How do you grip a surface where oily side chains sit among acidic ones and exposed backbone? That is the problem posed by this site on a sigma factor-like helix-turn-helix DNA-binding protein from Microbacteriaceae. Across its strands, loops and a helix, a binder has to cover nonpolar patches without leaving polar groups cut off from water and short of partners.

Our binder is a 117-residue nanobody, with residues numbered sequentially along each chain rather than by an antibody scheme. All structures and changes in binding here are computed, not measured.

Target: MTYTSRAHREGNWWIVQNDQFPGAISQVRRLDLAADAQREAIAFVAEVDQDEVTVVIRAELEPALARSLEEAAALRAEAEAKEARALSLRRAIAVSLKDDGLTLRDIAVVLGVSYQRVHQLVHEGEPALAAS

Starting nanobody: QWQLVESGGGLVQAGGSLRLSCTASGFTLSEYLLGWYRQTAGNEREWVAFILLIGFPYYADSVKGRFTISRDNAKNTVYLQMNSLKPEDTAVYYCAARGYDGAHHSWGQGTPVTVSS

The predicted pose of the binder on its target:
């Protein structure tokens, strides 16, 4: 079962409280320790094994910072999708030009990448045994 | 040999006060996260109050302003001062101690509280 916990700062500590079991409260020095501490706290309160607990930690941020973080994540996802599409197009171009008889060096100039990169684009996924 | 023993429960009229105590034996409470919970018949345990190692108390909304959690490390005891009691506060009250590393966790036996009228 997946639980959600919220973490906020108190002095030099992170205080982490579970949404489903509010009595599962943890105190940790570093946020990266919060998930393990919450797994223990939730397991104790709910009387289940720690191995059965999955918890997601959400740090409480000021609303403006939270919105900025979400925008940054969305922009990152868009950039990744656009890069994947550009890679697909460049691979298709590289294959087509190779079929037309251009050398890998010719294709590298057309695409603006290294000839090693062109080799990867036209031979992607080639097994190591086949490469020898 | 690790034990938590609650005491101080009983029958009280609405508007009255009680102080619950929970004393540890076999281990030292000062290194533990401490809480109070309560349970009515046929229901899950409800969280009431919690006190951090750094001493900050947390309370369920239903008891804020009426209940106070505190600890006395010299007596190895955690307290729950319950004021302005209501019939809805009727329950068996449990204390709990939890460590940081999961090497421990303990519930007391419970102390019944009945708020009449």
């Amino acid at each position: 079962m997946t639980y959600t916990s919220r973490a906020h700062r108190e002095g030099n500590w992170w205080i982490v409280q579970n949404d489903q079991f509010p009595g599962a409260i943890s105190q940790v020095r570093r946020l990266d320790l919060a998930a393990d501490a919450q797994r223990e706290a939730i397991a104790f309160v709910a009387e289940v094994d720690q191995d059965e607990v999955t918890v997601v930690i959400r740090a409480e941020l000021e609303p403006a910072l939270a919105r900025s973080l979400e925008e940054a994540a969305a922009l990152r996802a868009e950039a990744e999708a656009k890069e994947a599409r550009a890679l697909s197009l460049r691979r298709a171009i590289a294959v087509s030009l190779k079929d037309d008889g251009l050398t890998l060096r010719d294709i590298a100039v057309v695409l603006g990448v290294s000839y090693q990169r062109v080799h990867q684009l036209v031979h992607e996924g080639e097994p190591a045994l086949a490469a020898s | 040999q690790w034990q938590l023993v609650e005491s101080g429960g009983g029958l009280v009229q609405a508007g009255g006060s009680l102080r619950l105590s929970c004393t540890a034996s076999g281990f030292t409470l000062s290194e533990y996260l401490l809480g109070w919970y309560r349970q009515t018949a046929g229901n899950e345990r409800e969280w009431v109050a919690f006190i951090l190692l750094i001493g900050f108390p947390y309370y369920a909304d239903s008891v804020k302003g009426r209940f106070t959690i505190s600890r006395d490390n010299a007596k190895n005891t955690v307290y729950l001062q319950m004021n302005s009691l209501k019939p809805e506060d009727t329950a068996v009250y449990y204390c709990a101690a939890r460590g940081y590393d999961g090497a421990h966790h303990s519930w007391g036996q419970g102390t019944p509280v009945t708020v009449s009228s």

At the outset, the binder's CDR2 loop lies against the target's strands, CDR3 meets the helix around target Phe44, and the framework touches the loops. Each round alters the working design, the best so far.

## Round 1: Positions 98 and 106

The predicted effect of Arg98Lys with Ser106Ile is detrimental. Binder Arg98 forms a salt bridge with target Glu40 and hydrogen-bonds to the backbone of target Gly23 and Ile25, while binder Ser106 only grazes the helix. Lysine keeps the charge but may not reproduce that network. The variant has no reliable modelled pose to check.

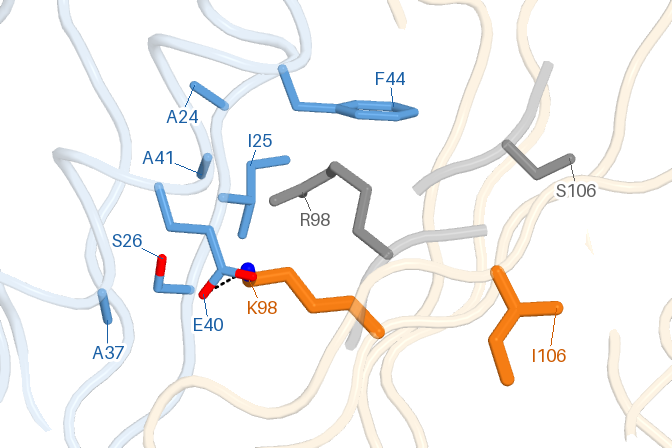
Arg98Lys and Ser106Ile near target Ile25, Glu40 and Phe44, with old side chains gray, new ones orange and target residues blue. The close-ups each come from a single predicted structure, whose polar contacts are dashed; only those that persist from model to model count as bonds in the text.

## Round 2: Positions 58 and 104

In the model, Tyr58Trp with His104Pro appears to compromise binding. Binder Tyr58 hydrogen-bonds to target His8 and rests against target Ile15 and Ile25; binder His104 has no lasting contact. The variant cannot be placed confidently, so tryptophan's bulk and proline's backbone restriction both remain suspects.

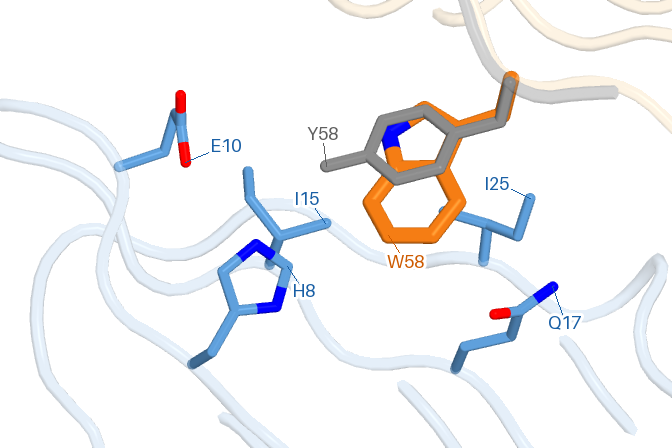
Tyr58Trp beside target His8, Ile15 and Ile25.

## Round 3: Positions 50 and 98

Next comes Phe50Tyr with Arg98Lys. Predicted binding is diminished. Binder Phe50 lies against target Ile25, where an added hydroxyl may be unwelcome, though no dependable structure emerges. Lysine has now featured in two setbacks, but never alone.

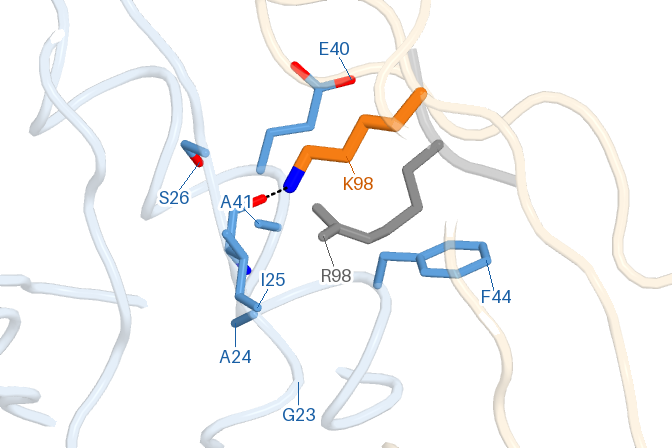
Arg98Lys near target Gly23, Ile25, Glu40 and Phe44.

## Round 4: Positions 54 and 96

With Ile54Leu and Ala96Asp, computed binding is likely worse than the working design's. Binder Ile54 touches target Trp13 and Gln27, and binder Ala96 touches target Phe44. Pressing a carboxylate against that ring could be costly, but the new arrangement is uncertain.

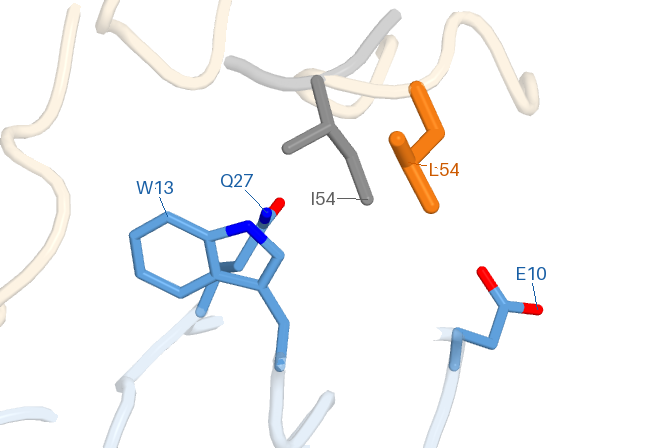
Ile54Leu beside target Glu10, Trp13 and Gln27.

## Round 5: Positions 31 and 98

If Glu31Asp and Arg98Leu are introduced, binding is predicted to improve. Binder position 31 makes no stable contact either way. Leucine at 98 gives up arginine's salt bridge and hydrogen bonds, keeping only the contact with target Phe44. Elsewhere, binder Leu33 reaches target Ser26, and binder Ala96 slips off the helix.

Perhaps arginine's polar bonds scarcely repay the cost of pulling its charge out of water, a cost that lysine shares and leucine avoids. Both substitutions join the working design.

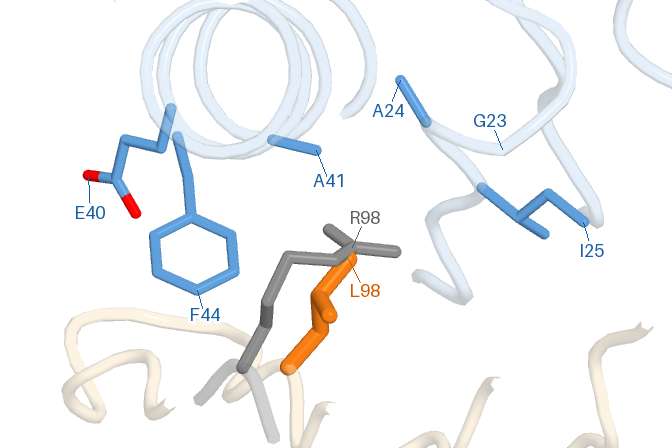
Arg98Leu near target Glu40, Ala41 and Phe44.

## Round 6: Positions 52 and 106

For Leu52Lys with Ser106Gly, the predicted verdict is severe impairment. Binder Leu52 covers target Ile15, an unpromising neighbor for a charge, and glycine may loosen CDR3. Without a trustworthy pose, both explanations are tentative.

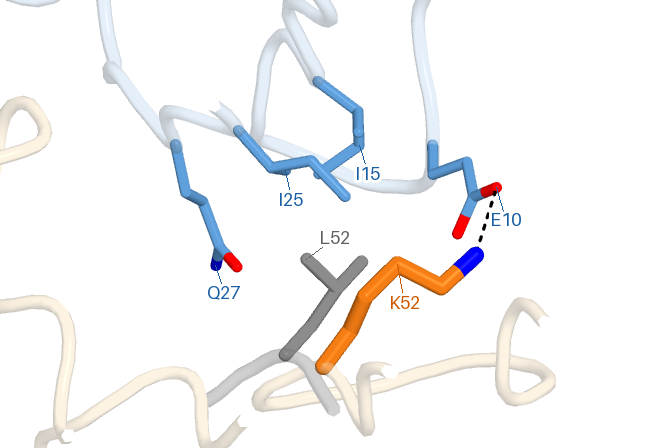
Leu52Lys near target Glu10, Ile15 and Ile25.

## Round 7: Positions 53 and 106

The modelled effect of Leu53Ser with Ser106Leu is about neutral. Binder position 53 trades packing against target Gln27 for another hydrogen bond to it, while their backbone hydrogen bond survives. Leucine at 106, like serine, only brushes target Phe44. Neither substitution is kept.

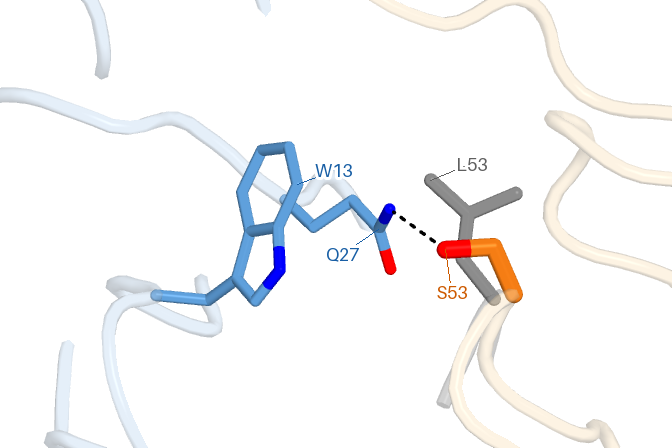
Leu53Ser beside target Trp13 and Gln27.

## Round 8: Positions 33 and 56

Leu33Tyr with Phe56Asn appears to weaken predicted binding. The new tyrosine hydrogen-bonds to the backbone of target Gln27, and binder Asn56 and Tyr58 both gain hydrogen bonds to target Glu10. These added contacts do not explain the decline.

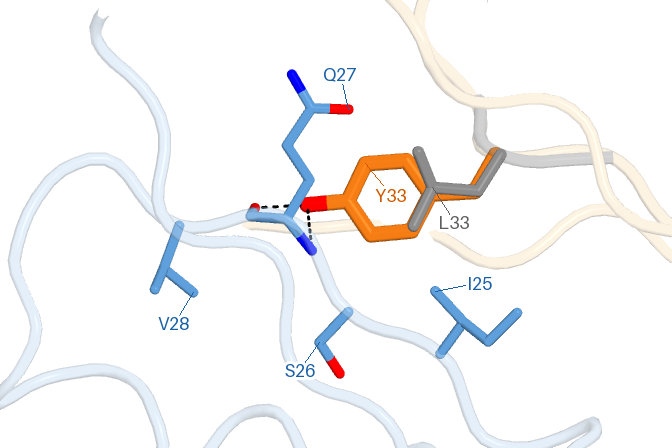
Leu33Tyr beside target Ile25, Ser26 and Gln27.

## Round 9: Positions 52 and 105

Here the pair is Leu52Gln and His105Tyr. Modelled binding falls. The glutamine hydrogen-bonds to target Glu10, and the tyrosine spreads from target Phe44 onto neighboring Glu40 and Ala41. However, binder Leu53 loses its backbone hydrogen bond to target Gln27, and binder Tyr58 leaves target Ile25. The local gains may come at the expense of CDR2's fit.

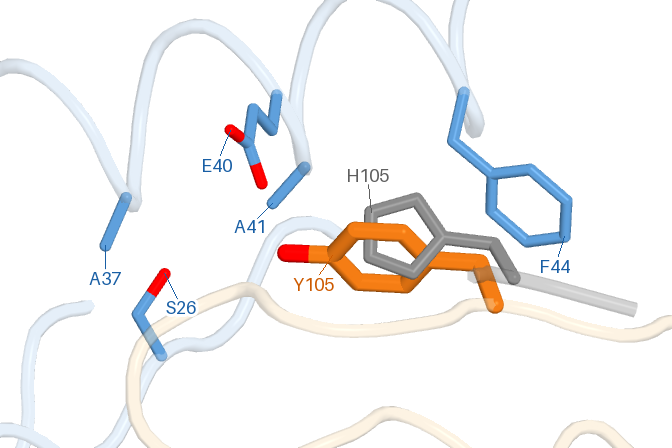
His105Tyr near target Glu40, Ala41 and Phe44.

## Round 10: Positions 54 and 105

With Ile54His and His105Gln, predicted binding is likely on a par with the working design's. Binder position 54 exchanges contact with target Trp13 for a hydrogen bond to target Gln27, and glutamine at 105 still meets target Phe44. Both positions seem to tolerate polar replacements, but the working design stands.

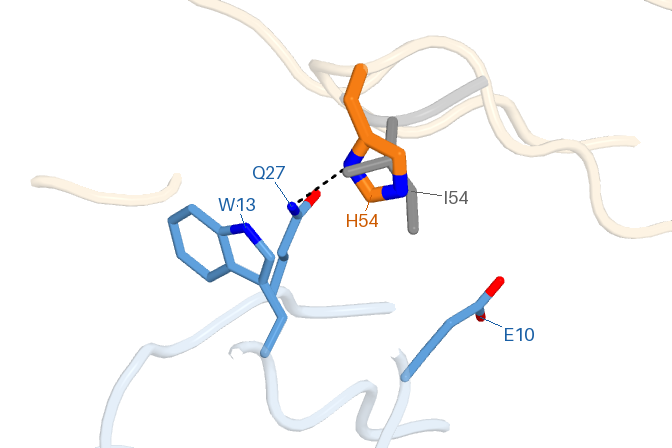
Ile54His beside target Trp13 and Gln27.

## Round 11: Positions 50 and 53

Introduce Phe50Asn and Leu53Tyr, and binding is expected to weaken. The asparagine still touches target Ile25 and adds a hydrogen bond to the target's Gly23 backbone, while the tyrosine reaches target Trp13. Binder Tyr37, though, stops packing against target Gly23. A small amide may be a poor cover for isoleucine.

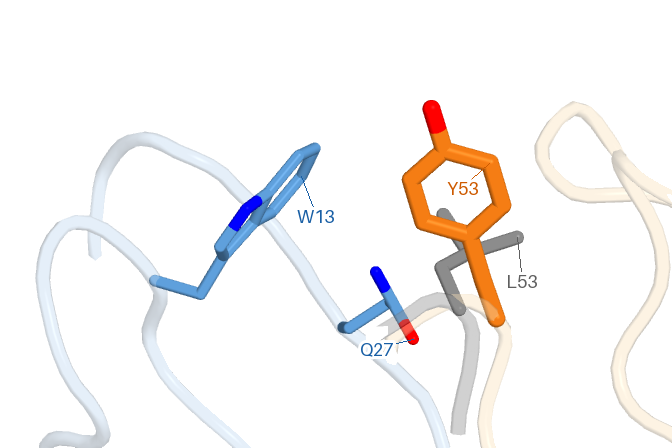
Leu53Tyr beside target Trp13 and Gln27.

## Round 12: Positions 56 and 105

For Phe56Ser with His105Ser, the computed verdict is improvement. At binder position 56, a ring that hardly reaches target Glu10 becomes a hydroxyl that hydrogen-bonds to it. Binder Tyr58 also bonds to that glutamate while leaving target Ile25, and serine at 105 keeps contact with target Phe44.

Hydroxyls suit a carboxylate, but similar bonds appear in round 8's setback, so they do not guarantee a gain. Both serines are carried forward.

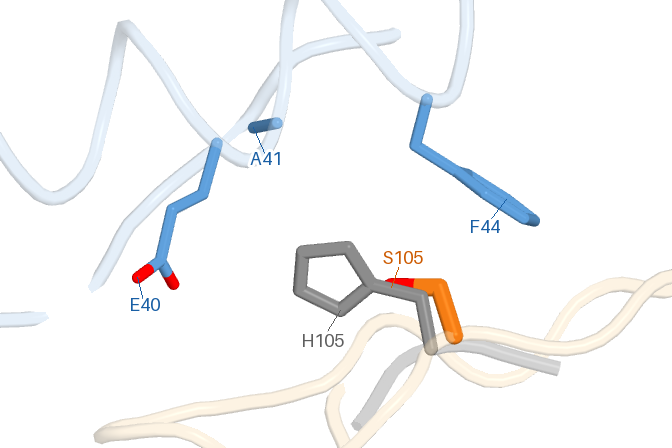
His105Ser near target Glu40, Ala41 and Phe44.

## Round 13: Positions 50 and 54

The predicted effect of Phe50Met with Ile54Thr is favorable. Methionine preserves contact with target Ile25, while threonine eases away from target Trp13. Binder Leu33, Leu52 and Ala96 gain contacts with target Ile25, Gln27 and Phe44, respectively. A flexible nonpolar chain and a smaller residue may together let the surfaces settle. Both enter the working design.

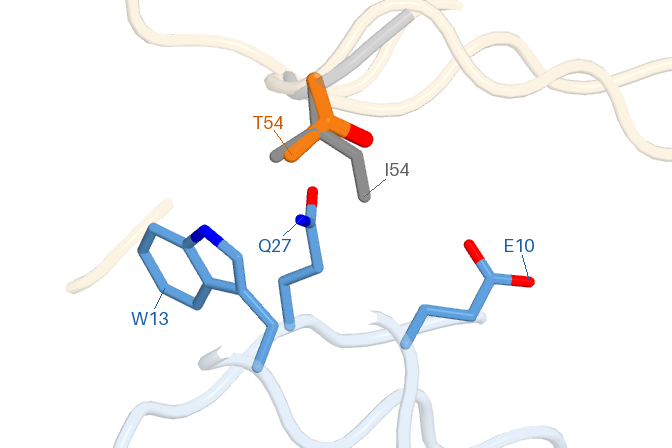
Ile54Thr beside target Glu10, Trp13 and Gln27.

## Round 14: Positions 58 and 100

In the model, Tyr58Ala with Tyr100Trp appears to compromise binding badly. Alanine loses the tyrosine's hydrogen bonds to target His8 and Glu10 and its packing against target Ile15. Binder position 100 gives up target Trp13 and merely skims target Gln27. Either loss could matter.

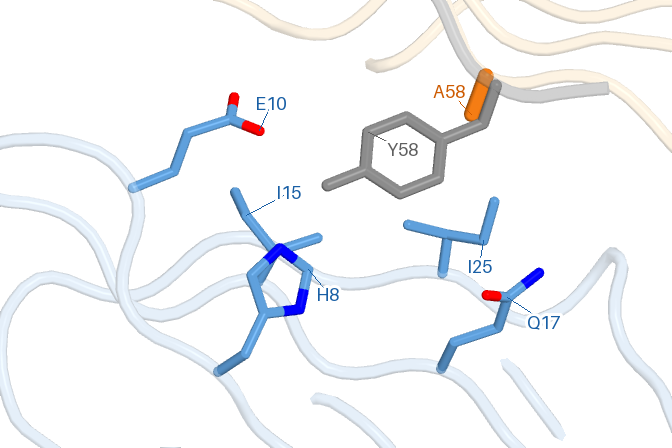
Tyr58Ala near target His8, Glu10 and Ile15.

## Round 15: Positions 52 and 58

Now consider Leu52Asn with Tyr58Gly. Predicted binding drops sharply. Asparagine hydrogen-bonds to target Glu10 but abandons leucine's contacts with target Ile15 and Gln27, and glycine replaces none of the tyrosine's interactions. Uncovering target Ile15 at both positions plausibly contributes.

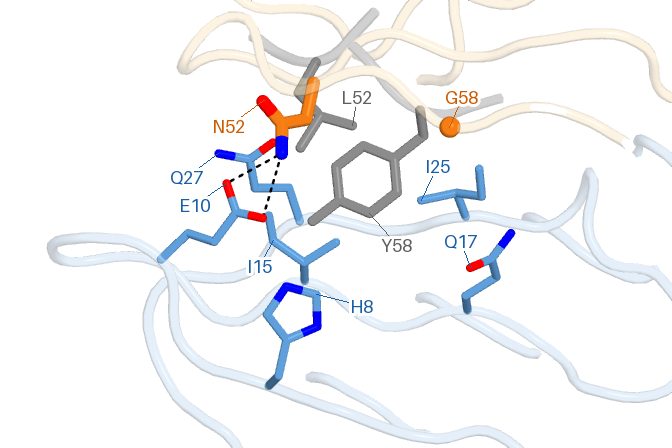
Leu52Asn and Tyr58Gly near target His8, Glu10, Ile15 and Gln27.

## What the target wants

The best design comes from round 13 and carries Glu31Asp, Phe50Met, Ile54Thr, Phe56Ser, Arg98Leu and His105Ser. Its predicted binding is far better than the starting nanobody's, with moderate confidence in the modelled interface. The substitutions arrive in pairs, so none earns individual credit.

Final nanobody: QWQLVESGGGLVQAGGSLRLSCTASGFTLSDYLLGWYRQTAGNEREWVAMILLTGSPYYADSVKGRFTISRDNAKNTVYLQMNSLKPEDTAVYYCAALGYDGAHSSWGQGTPVTVSS

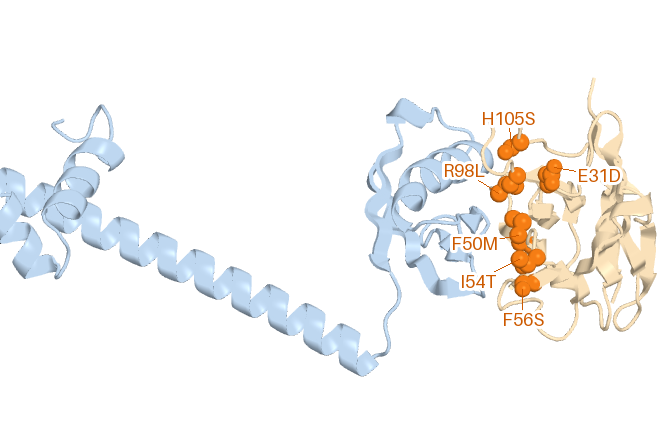
The final complex, with the target pale blue, the binder pale orange and substituted side chains as orange spheres.

Along the strands, the predictions favor tyrosine at binder position 58, which both covers target Ile15 and hydrogen-bonds to target His8 and Glu10. They favor nonpolar binder residues Leu33, Met50 and Leu52 over the target's isoleucines, with small polar side chains at 54 and 56. Binder position 53 supplies a backbone hydrogen bond to target Gln27, and binder Tyr100 meets target Trp13.

Around target Phe44, the preferred binder residues are uncharged: Ala96, Leu98, Ser105 and framework Trp107. The framework, never varied, also sets Tyr37 and Trp47 against target Gly23 and pairs its Arg45 with target Glu47.

The predictions argue against replacing binder Tyr58, putting polar or charged groups at 50 or 52, or placing charge at 96 or 98. On this surface, an extra hydrogen bond looks most useful when the nonpolar patches stay covered.